Target, an enamine/imine deaminase from Rhodobacterales: MKKIETREAALPLGHYSQAIVSGDLVFVSGVLPIEPGAELDSSRSFKEQAECVLRNAAAILKEAGANLSNVVKATVYVTNIENWKDFDQAYAAAFGEHKPARAVAPVPNLHHGFDVEMELIASVSGN

Starting antibody Fv: VH: QVQLVETGGGLVQPGGSLRLSCEASEISFSDYYTTWVRQAPGKGLEWVSLIYKSGRTFLSDSLKGRFTVSRDNSKNTMNLEMNSLRAGDTAVYYCARMLDRQQPDTAVWGQGTTVTVSS VL: AIQLTQSPSSLSASVGDRVTITCQATHDVYPYLNWYQQKPGKAPKLLIYDASNLATGVPSRFSGSGFGTTFTFTISSLQPEDIATYFCHQDRTTSWIFGPGTKVEIK

Structure prediction before any mutation:
């Protein structure tokens, strides 16, 4: 079992790892739209937040020896379901032809007042 | 044994320029987070710059516009270009390999090179 | 930008004494606060990383604790070789900052 940490993505702000590698699977913790190495800023637009989440996720996967095309499952939490379409557009741009299994679920709040969070499972065995 | 060696220090007049280099033994700089830190005589430590494994660079706000940091992977060197030098830039300049939490306790510091800005 | 303060700025203690140094940050640095030792004429040496983790080869009399904005560094039994200046350092953000240092001397 290998713990993943990279400064190319937002560092953990609590008792968790950015990701854990177990066998051929990579388990990515919930990614918030925190700009790596910067102060927290939840005032950015939903589109900017979604893009930030996707960039952080890609950086964590890269440190684990993977990339977005290895993602098998994405679970997305939003504080306003009306943002679903904007999320889907950013998500599609990042994943391109690859279509992971996905859920997008509304939640009352996310930590630090952010509007979106995503967790991922990826597999390196299918490369 | 990993060693970092700084070179290029010396005496320079105000307004002058210097280029510091850091070479590493037994490691590739592209595998680590690396930094320059300076210390004026009798003063504390002041961060100057940071280079990520990816080659992304960050510089102290007070030094932007005068200093530039770079890494040359083919020569395995980290460099600090210092321009428009002032008396306040007089210090020992250290290069360092910073902690990589993937490989704990990897921090290593060089011996430092002295820059003196004096007329 | 995050600022760090340390208290005390200097101290003098006897061999065997417990020494405690406090570091305060103006912003939450979570656990990303490190402690360095610098002996006169030498490069700094990392002692503690991420608030409480002892670096390899560092004696167990050194320890650290804290989370958020307040951190402590402790030498449980001061030894003659511990004469040095001790700096806290935050690396949560890309604008890395060192504290002003605490000079530790033997009476």
């Amino acid at each position: 079992m290998k713990k993943i940490e990279t400064r190319e993505a937002a560092l953990p702000l609590g008792h968790y790892s950015q990701a854990i590698v177990s066998g051929d699977l990579v388990f990515v913790s919930g990614v918030l739209p925190i700009e790596p190495g910067a102060e927290l800023d939840s005032s950015r637009s939903f589109k900017e937040q979604a893009e930030c989440v996707l960039r952080n996720a890609a950086a964590i996967l890269k440190e684990a020896g993977a990339n977005l095309s290895n993602v098998v499952k994405a679970t997305v939490y939003v504080t306003n379901i009306e943002n679903w379409k904007d999320f889907d557009q950013a998500y599609a741009a990042a994943f391109g032809e690859h279509k992971p299994a996905r859920a997008v679920a509304p939640v009352p709040n996310l930590h630090h007042g952010f509007d979106v969070e995503m967790e991922l499972i990826a597999s390196v065995s299918g490369n | 044994q990993v060693q970092l060696v700084e070179t290029g220090g010396g005496l320079v007049q105000p307004g002058g320029s210097l280029r510091l280099s850091c070479e590493a033994s037994e490691i590739s700089f592209s595998d680590y987070y690396t930094t320059w830190v300076r210390q004026a005589p009798g003063k504390g430590l002041e961060w100057v710059s940071l280079i990520y494994k990816s080659g992304r660079t960050f510089l102290s706000d007070s030094l932007k516009g005068r200093f530039t940091v770079s890494r040359d992977n083919s020569k395995n060197t980290m460099n600090l270009e210092m321009n428009s030098l002032r008396a306040g830039d007089t210090a020992v300049y250290y290069c360092a390999r910073m902690l990589d939490r993937q490989q704990p306790d990897t921090a290593v510091w060089g011996q430092g090179t002295t820059v003196t800005v004096s007329s | 930008a995050i600022q760090l303060t340390q208290s005390p700025s200097s101290l003098s203690a006897s061999v065997g004494d417990r020494v405690t140094i406090t570091c305060q940050a103006t912003h939450d640095v979570y656990p990303y606060l490190n402690w360095y030792q610098q002996k006169p004429g030498k490069a700094p040496k990392l002692l503690i990383y991420d608030a409480s983790n002892l670096a390899t080869g560092v004696p167990s009399r050194f320890s650290g604790s804290g989370f958020g904005t307040t951190f402590t560094f402790t030498i449980s039994s001061l030894q003659p070789e511990d004469i040095a200046t001790y700096f806290c350092h935050q690396d949560r953000t890309t604008s890395w900052i060192f504290g002003p240092g605490t000079k530790v001397e033997i009476k």

The site consists mainly of two target loops, E5 to Y16 and P36 to L40, with the strand K2 to I4 and the helix residue E63 nearby. At the start, heavy-chain Y33 and Y52 and light-chain D91 and W96 gather around target R7. Numbering is sequential along each chain. All structures and binding effects here are computed, and confirming them would take experiments.

Each step makes one or more swaps in the template, the best design so far.

Step 1. Light-chain T94, in CDR-L3, rests against target G37, and their backbones share a hydrogen bond. Is predicted binding enhanced by T94Y?

Result: No, it is essentially unaltered, and the template stays. Tyrosine keeps the same contacts with G37, and heavy-chain Q102 gains a hydrogen bond to the backbone of target K3. In this setting the ring seems to find nothing extra to hold.

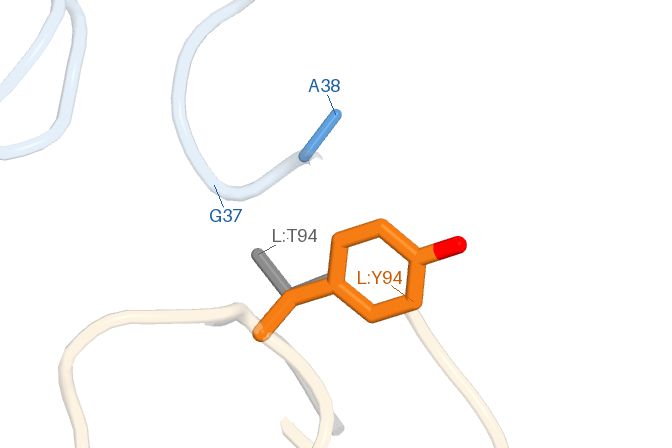
Light-chain T94Y beside target G37 and A38, with the old side chain gray, the new one orange and target residues blue. These views use one predicted model apiece and draw its polar contacts as dashes; the text follows the consensus of the predictions, so the two can differ.

Step 2. Heavy-chain Y52, in CDR-H2, lies against target R7 and E8. Does Y52R leave modelled binding unchanged?

Result: No, it drops sharply, and the swap is discarded. The variant cannot be placed reliably on the target, so its contacts are unknown. One plausible cause is repulsion between the new arginine and target R7.

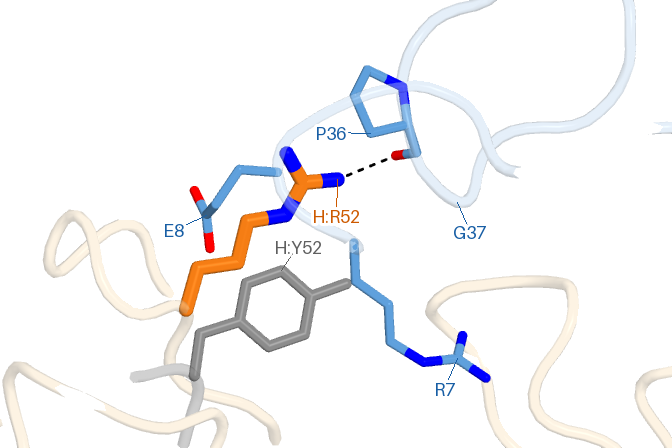
Heavy-chain Y52R with target R7, E8, P36 and G37.

Step 3. Light-chain T94L puts leucine in place of the threonine touching target G37. If built, would this variant be expected to beat the template?

Result: Probably not; it is predicted to fall short, so threonine stays. Leucine preserves both the packing and the backbone bond with G37, while heavy-chain Y52 gains a hydrogen bond to the backbone of target R7. These contacts do not explain the decline.

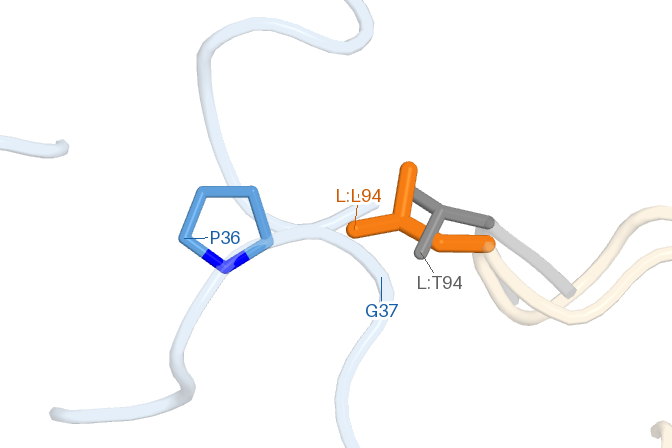
Light-chain T94L near target P36 and G37.

Step 4. The neighbouring light-chain T93 also sits against target G37. Does T93I enhance computed binding?

Result: Yes, and this variant becomes the template. Isoleucine packs against target A38 and E39 instead. Light-chain T94 adds a side-chain hydrogen bond to the backbone of target G37, and heavy-chain Q102 adds one to the backbone of target K3. The larger, nonpolar side chain may seat CDR-L3 more snugly along the target loop.

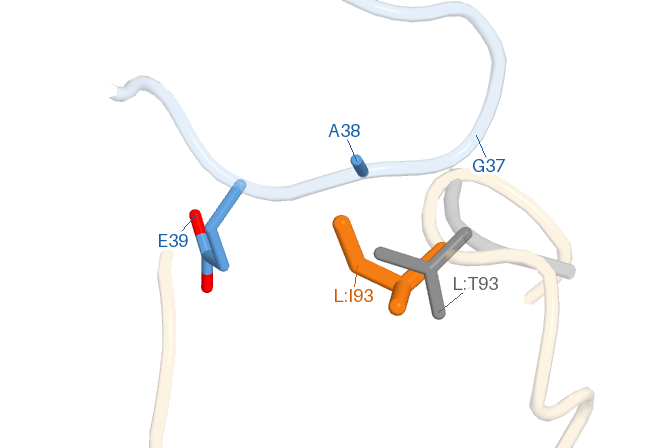
Light-chain T93I alongside target G37, A38 and E39.

Step 5. Heavy-chain Y52L replaces the ring lying against target R7 and E8 with a smaller aliphatic group. Is predicted binding left unchanged?

Result: Yes, about unchanged, and the template keeps tyrosine. Leucine touches E8 but no longer R7, and the backbone of heavy-chain K53 gains a hydrogen bond to target E8. The aromatic ring appears to be dispensable here.

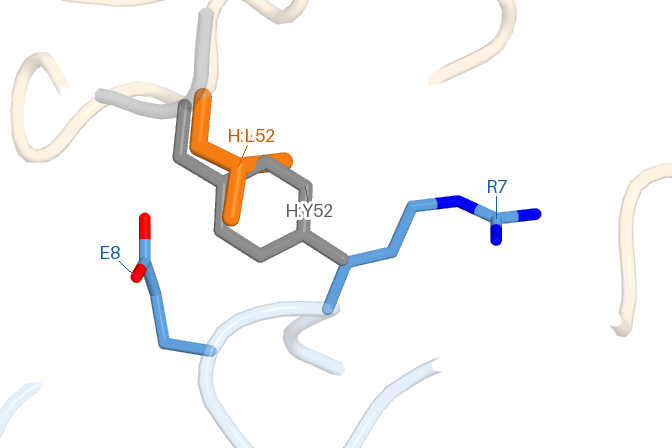
Heavy-chain Y52L next to target R7 and E8.

Step 6. Heavy-chain Y52N and L99M come with light-chain Y32F and D91N. In the template, heavy-chain Y52 contacts target R7 and E8, and L99, in CDR-H3, grazes R7. Light-chain Y32, in CDR-L1, covers target L11 and P12 and hydrogen-bonds to the P12 backbone. Light-chain D91, in CDR-L3, holds target R7 through a salt bridge, a backbone hydrogen bond and packing. Would this variant, once built, outbind the template?

Result: Probably not; it is predicted to fall far short and is dropped. No dependable bound structure emerges. Phenylalanine lacks the hydroxyl for bonding to P12, and asparagine lacks the charge for pairing with R7. Both losses could matter, but no single swap can be blamed.

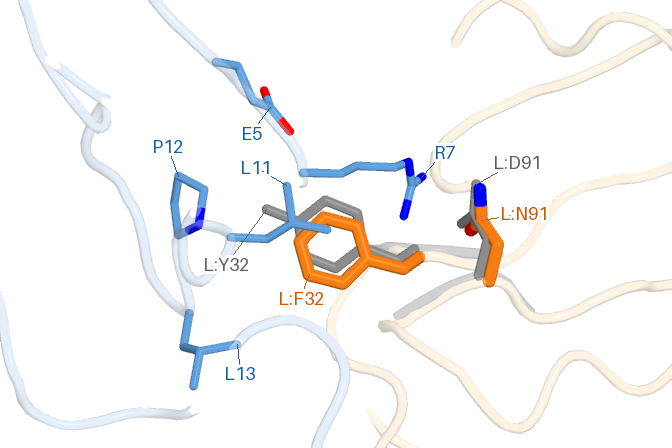
Light-chain Y32F and D91N, laid onto the template's pose, with target E5, R7, L11, P12 and L13.

Step 7. With I93 beside it, light-chain T94 now touches target G37 and hydrogen-bonds to it through both backbone and side chain. Is modelled binding enhanced by T94Y on this template?

Result: No, it is diminished, and the template stands. Tyrosine keeps the backbone bond and contacts target G37 and A38, but the side-chain bond goes. Two salt bridges also disappear: heavy-chain K53 with target E63, and light-chain R92 with target E39. Fitting the ring may shift the antibody enough to disturb them.

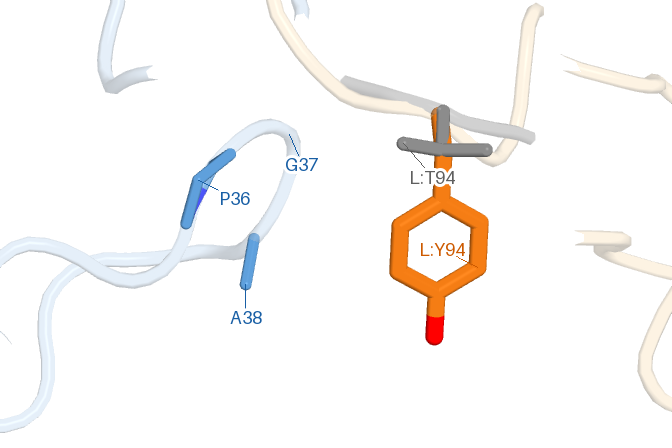
Light-chain T94Y with target P36, G37 and A38.

Step 8. Light-chain Y30, in CDR-L1, leans on target L13, and light-chain I93 on target A38 and E39. Do Y30L and I93N together leave computed binding unchanged?

Result: No, it goes down steeply, and neither swap is kept. The bound arrangement is too uncertain to give contacts. Shrinking one packing residue while making another polar may loosen the hold on both target loops, though the two effects cannot be separated.

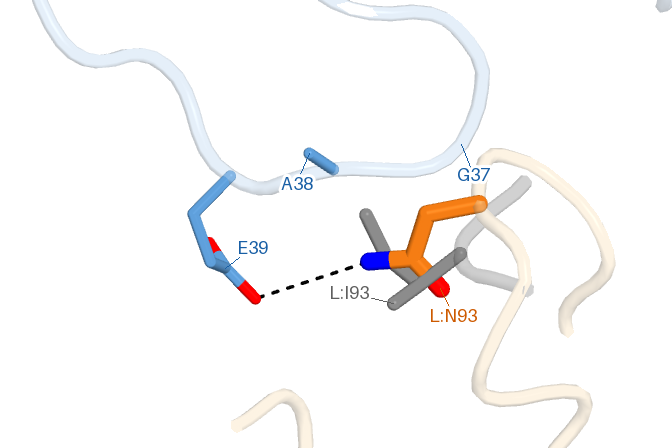
Light-chain I93N beside target G37, A38 and E39.

Step 9. Heavy-chain S54R and L99E join light-chain H27R and D91Y. Beforehand, heavy-chain S54, in CDR-H2, hydrogen-bonds to target E8, and L99 brushes target R7. Light-chain H27, in CDR-L1, just reaches target E39, and D91 has its salt bridge and backbone bond to target R7. Assuming the variant were built, would it beat the template?

Result: Probably not; its predicted binding is far weaker, and it is set aside. Yet new salt bridges form: heavy-chain R54 with target E8, heavy-chain E99 with target R7, and light-chain R27 with target E39.

Against these gains, R54 approaches the like charge of target K62, and light-chain Y91 merely packs against target R7 and L11. Light-chain R92 loses its bridge to target E39, and heavy-chain Q102 its bond to target E5. New charge pairs apparently need not repay the loss of existing ones, although the costliest swap is unknown.

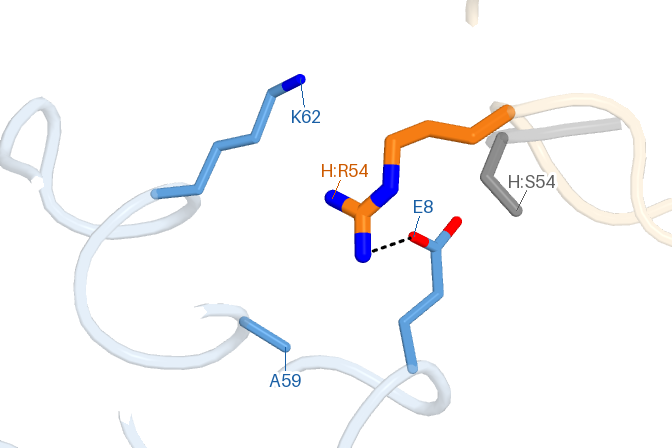
Heavy-chain S54R with target E8, A59 and K62.

Step 10. Heavy-chain Y33D, Y52L and F58Y are combined with light-chain P31Y. Heavy-chain Y33, in CDR-H1, lies against target R7 and hydrogen-bonds to its backbone and to target T6, while Y52 contacts target R7 and E8. Neither heavy-chain F58 in CDR-H2 nor light-chain P31 in CDR-L1 makes lasting contact. Is predicted binding enhanced?

Result: Yes, and all four swaps enter the template. Heavy-chain D33 forms a salt bridge with target R7, L52 packs against target R7 and E8, and Y58 still has no steady partner. Light-chain Y31 reaches target G14. Elsewhere, heavy-chain Q102 trades its bond to target K3 for one to E63, and light-chain H27 settles against target E39.

A second carboxylate at R7 and wider coverage of its loop are plausible reasons, but the credit belongs to the group.

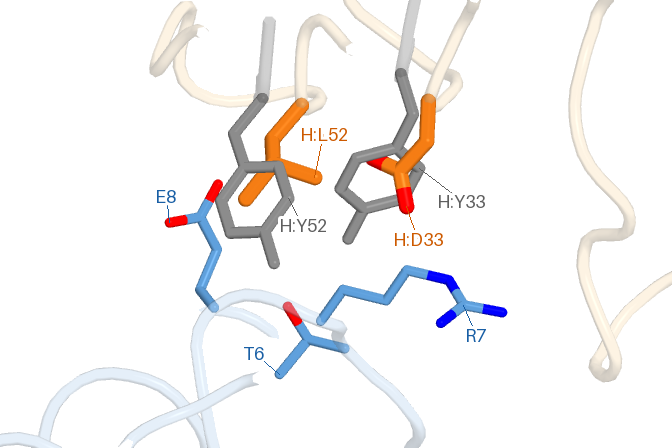
Heavy-chain Y33D and Y52L around target T6, R7 and E8.

Step 11. Heavy-chain Q102, in CDR-H3, hydrogen-bonds to target E63 and the backbone of target E5. Does Q102T leave modelled binding where it is?

Result: No, it goes up, and T102 is carried forward. Threonine gives up both bonds and packs against target K3 and E5. A shorter side chain may fit more easily beside this strand, with less flexibility to lose on binding.

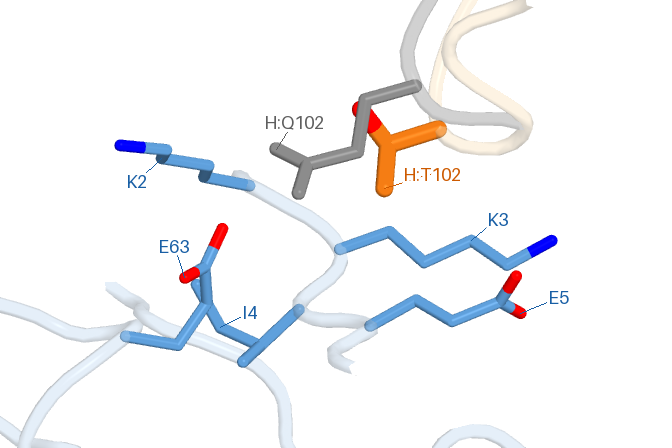
Heavy-chain Q102T with target K2, K3, I4, E5 and E63.

Step 12. Heavy-chain L52 contacts target R7 and E8, while light-chain I93 now only skims target G37 and E39. Would a variant built with heavy-chain L52W and light-chain I93T outdo the template?

Result: Probably not; it is computed to fall far behind, so both swaps are dropped. Each new residue makes much the same contacts as the old. The losses lie elsewhere in the light chain: H27 leaves target E39, R92 leaves target L13, and T94 loses its side-chain bond to target G37. Tryptophan's bulk, the reversal of step 4, or both may unsettle the fit.

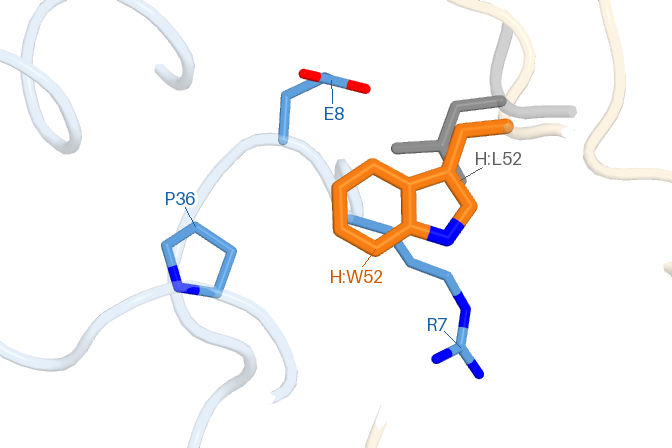
Heavy-chain L52W near target R7, E8 and P36.

Step 13. Light-chain T94 still bonds to target G37 through backbone and side chain. Does T94L enhance predicted binding on the current template?

Result: No, it is diminished, and threonine remains. Leucine keeps the backbone bond and rests on G37, but has no hydroxyl for the other bond. Heavy-chain D100 also comes near the like charge of target E5. Either may contribute, though leucine also fell short in step 3, with no side-chain bond to lose.

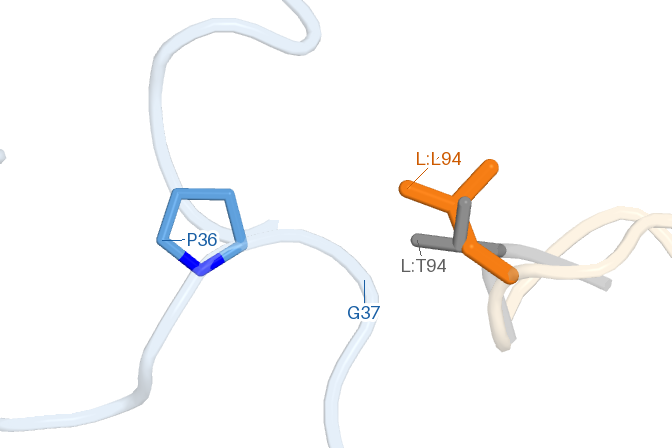
Light-chain T94L beside target P36 and G37.

Step 14. Heavy-chain T102 lies against target K3 and E5, and light-chain T94 retains its bonds to target G37. Do heavy-chain T102S and light-chain T94Y leave computed binding unchanged?

Result: No, it rises, and both are kept. S102 hydrogen-bonds to the backbone of target E5. Y94 keeps the backbone bond to G37, packs against target R7, L11, P36 and G37, and hydrogen-bonds to the R7 backbone.

Target E8 gains bonds from the backbones of heavy-chain K53 and S54, but loses packing with S54 and a salt bridge with heavy-chain R56, and sits near the like charge of heavy-chain D33. Light-chain H27 leaves target E39.

Tyrosine now spans both target loops, which it does not in steps 1 and 7. The altered surroundings may permit this, but its contribution cannot be separated from serine's.

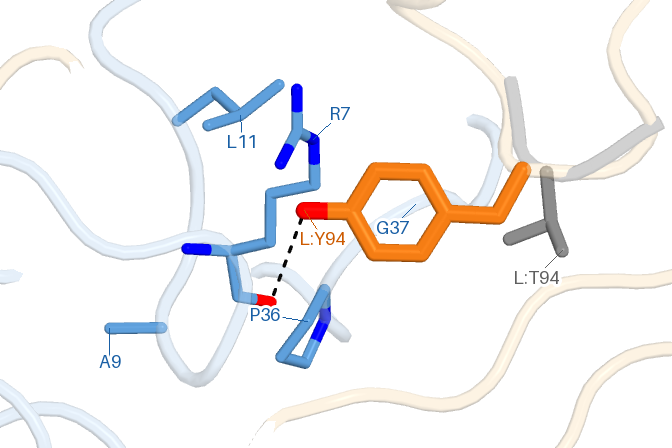
Light-chain T94Y among target R7, A9, L11, P36 and G37.

The step 14 design is the best overall and is predicted to bind far better than the start. It carries heavy-chain Y33D, Y52L, F58Y and Q102S, and light-chain P31Y, T93I and T94Y.

Final design: VH: QVQLVETGGGLVQPGGSLRLSCEASEISFSDYDTTWVRQAPGKGLEWVSLILKSGRTYLSDSLKGRFTVSRDNSKNTMNLEMNSLRAGDTAVYYCARMLDRSQPDTAVWGQGTTVTVSS VL: AIQLTQSPSSLSASVGDRVTITCQATHDVYYYLNWYQQKPGKAPKLLIYDASNLATGVPSRFSGSGFGTTFTFTISSLQPEDIATYFCHQDRIYSWIFGPGTKVEIK

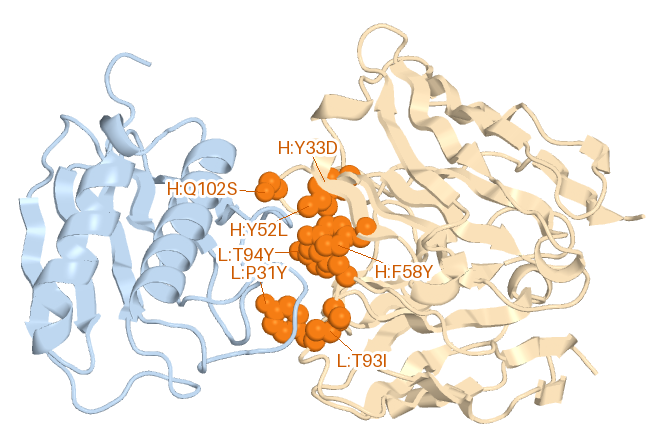
The whole final complex, with the target pale blue, the binder pale orange and side chains that differ from the start as orange spheres.

The predictions favor a binder that encloses target R7, with acidic side chains at heavy-chain 33 and light-chain 91 and packing from heavy-chain L52 and light-chain W96. Around this centre, basic residues meet target glutamates: heavy-chain K53 pairs with E63, heavy-chain R101 with E5, and light-chain R92 with E39. Heavy-chain S54 hydrogen-bonds to target E8, and tyrosines at light-chain 30 to 32 cover target L11 to G14.

They also favor nonpolar isoleucine at light-chain 93 and a short, hydroxyl-bearing residue at heavy-chain 102. Light-chain 94 should keep its backbone bond to target G37, and tyrosine appears useful there only when it also reaches R7 and L11.

The predictions argue against arginine at heavy-chain 52 and leucine at light-chain 94. With less certainty, because these swaps come in groups, they also discourage tryptophan at heavy-chain 52, removing the charge at light-chain 91, and replacing light-chain Y30 or Y32.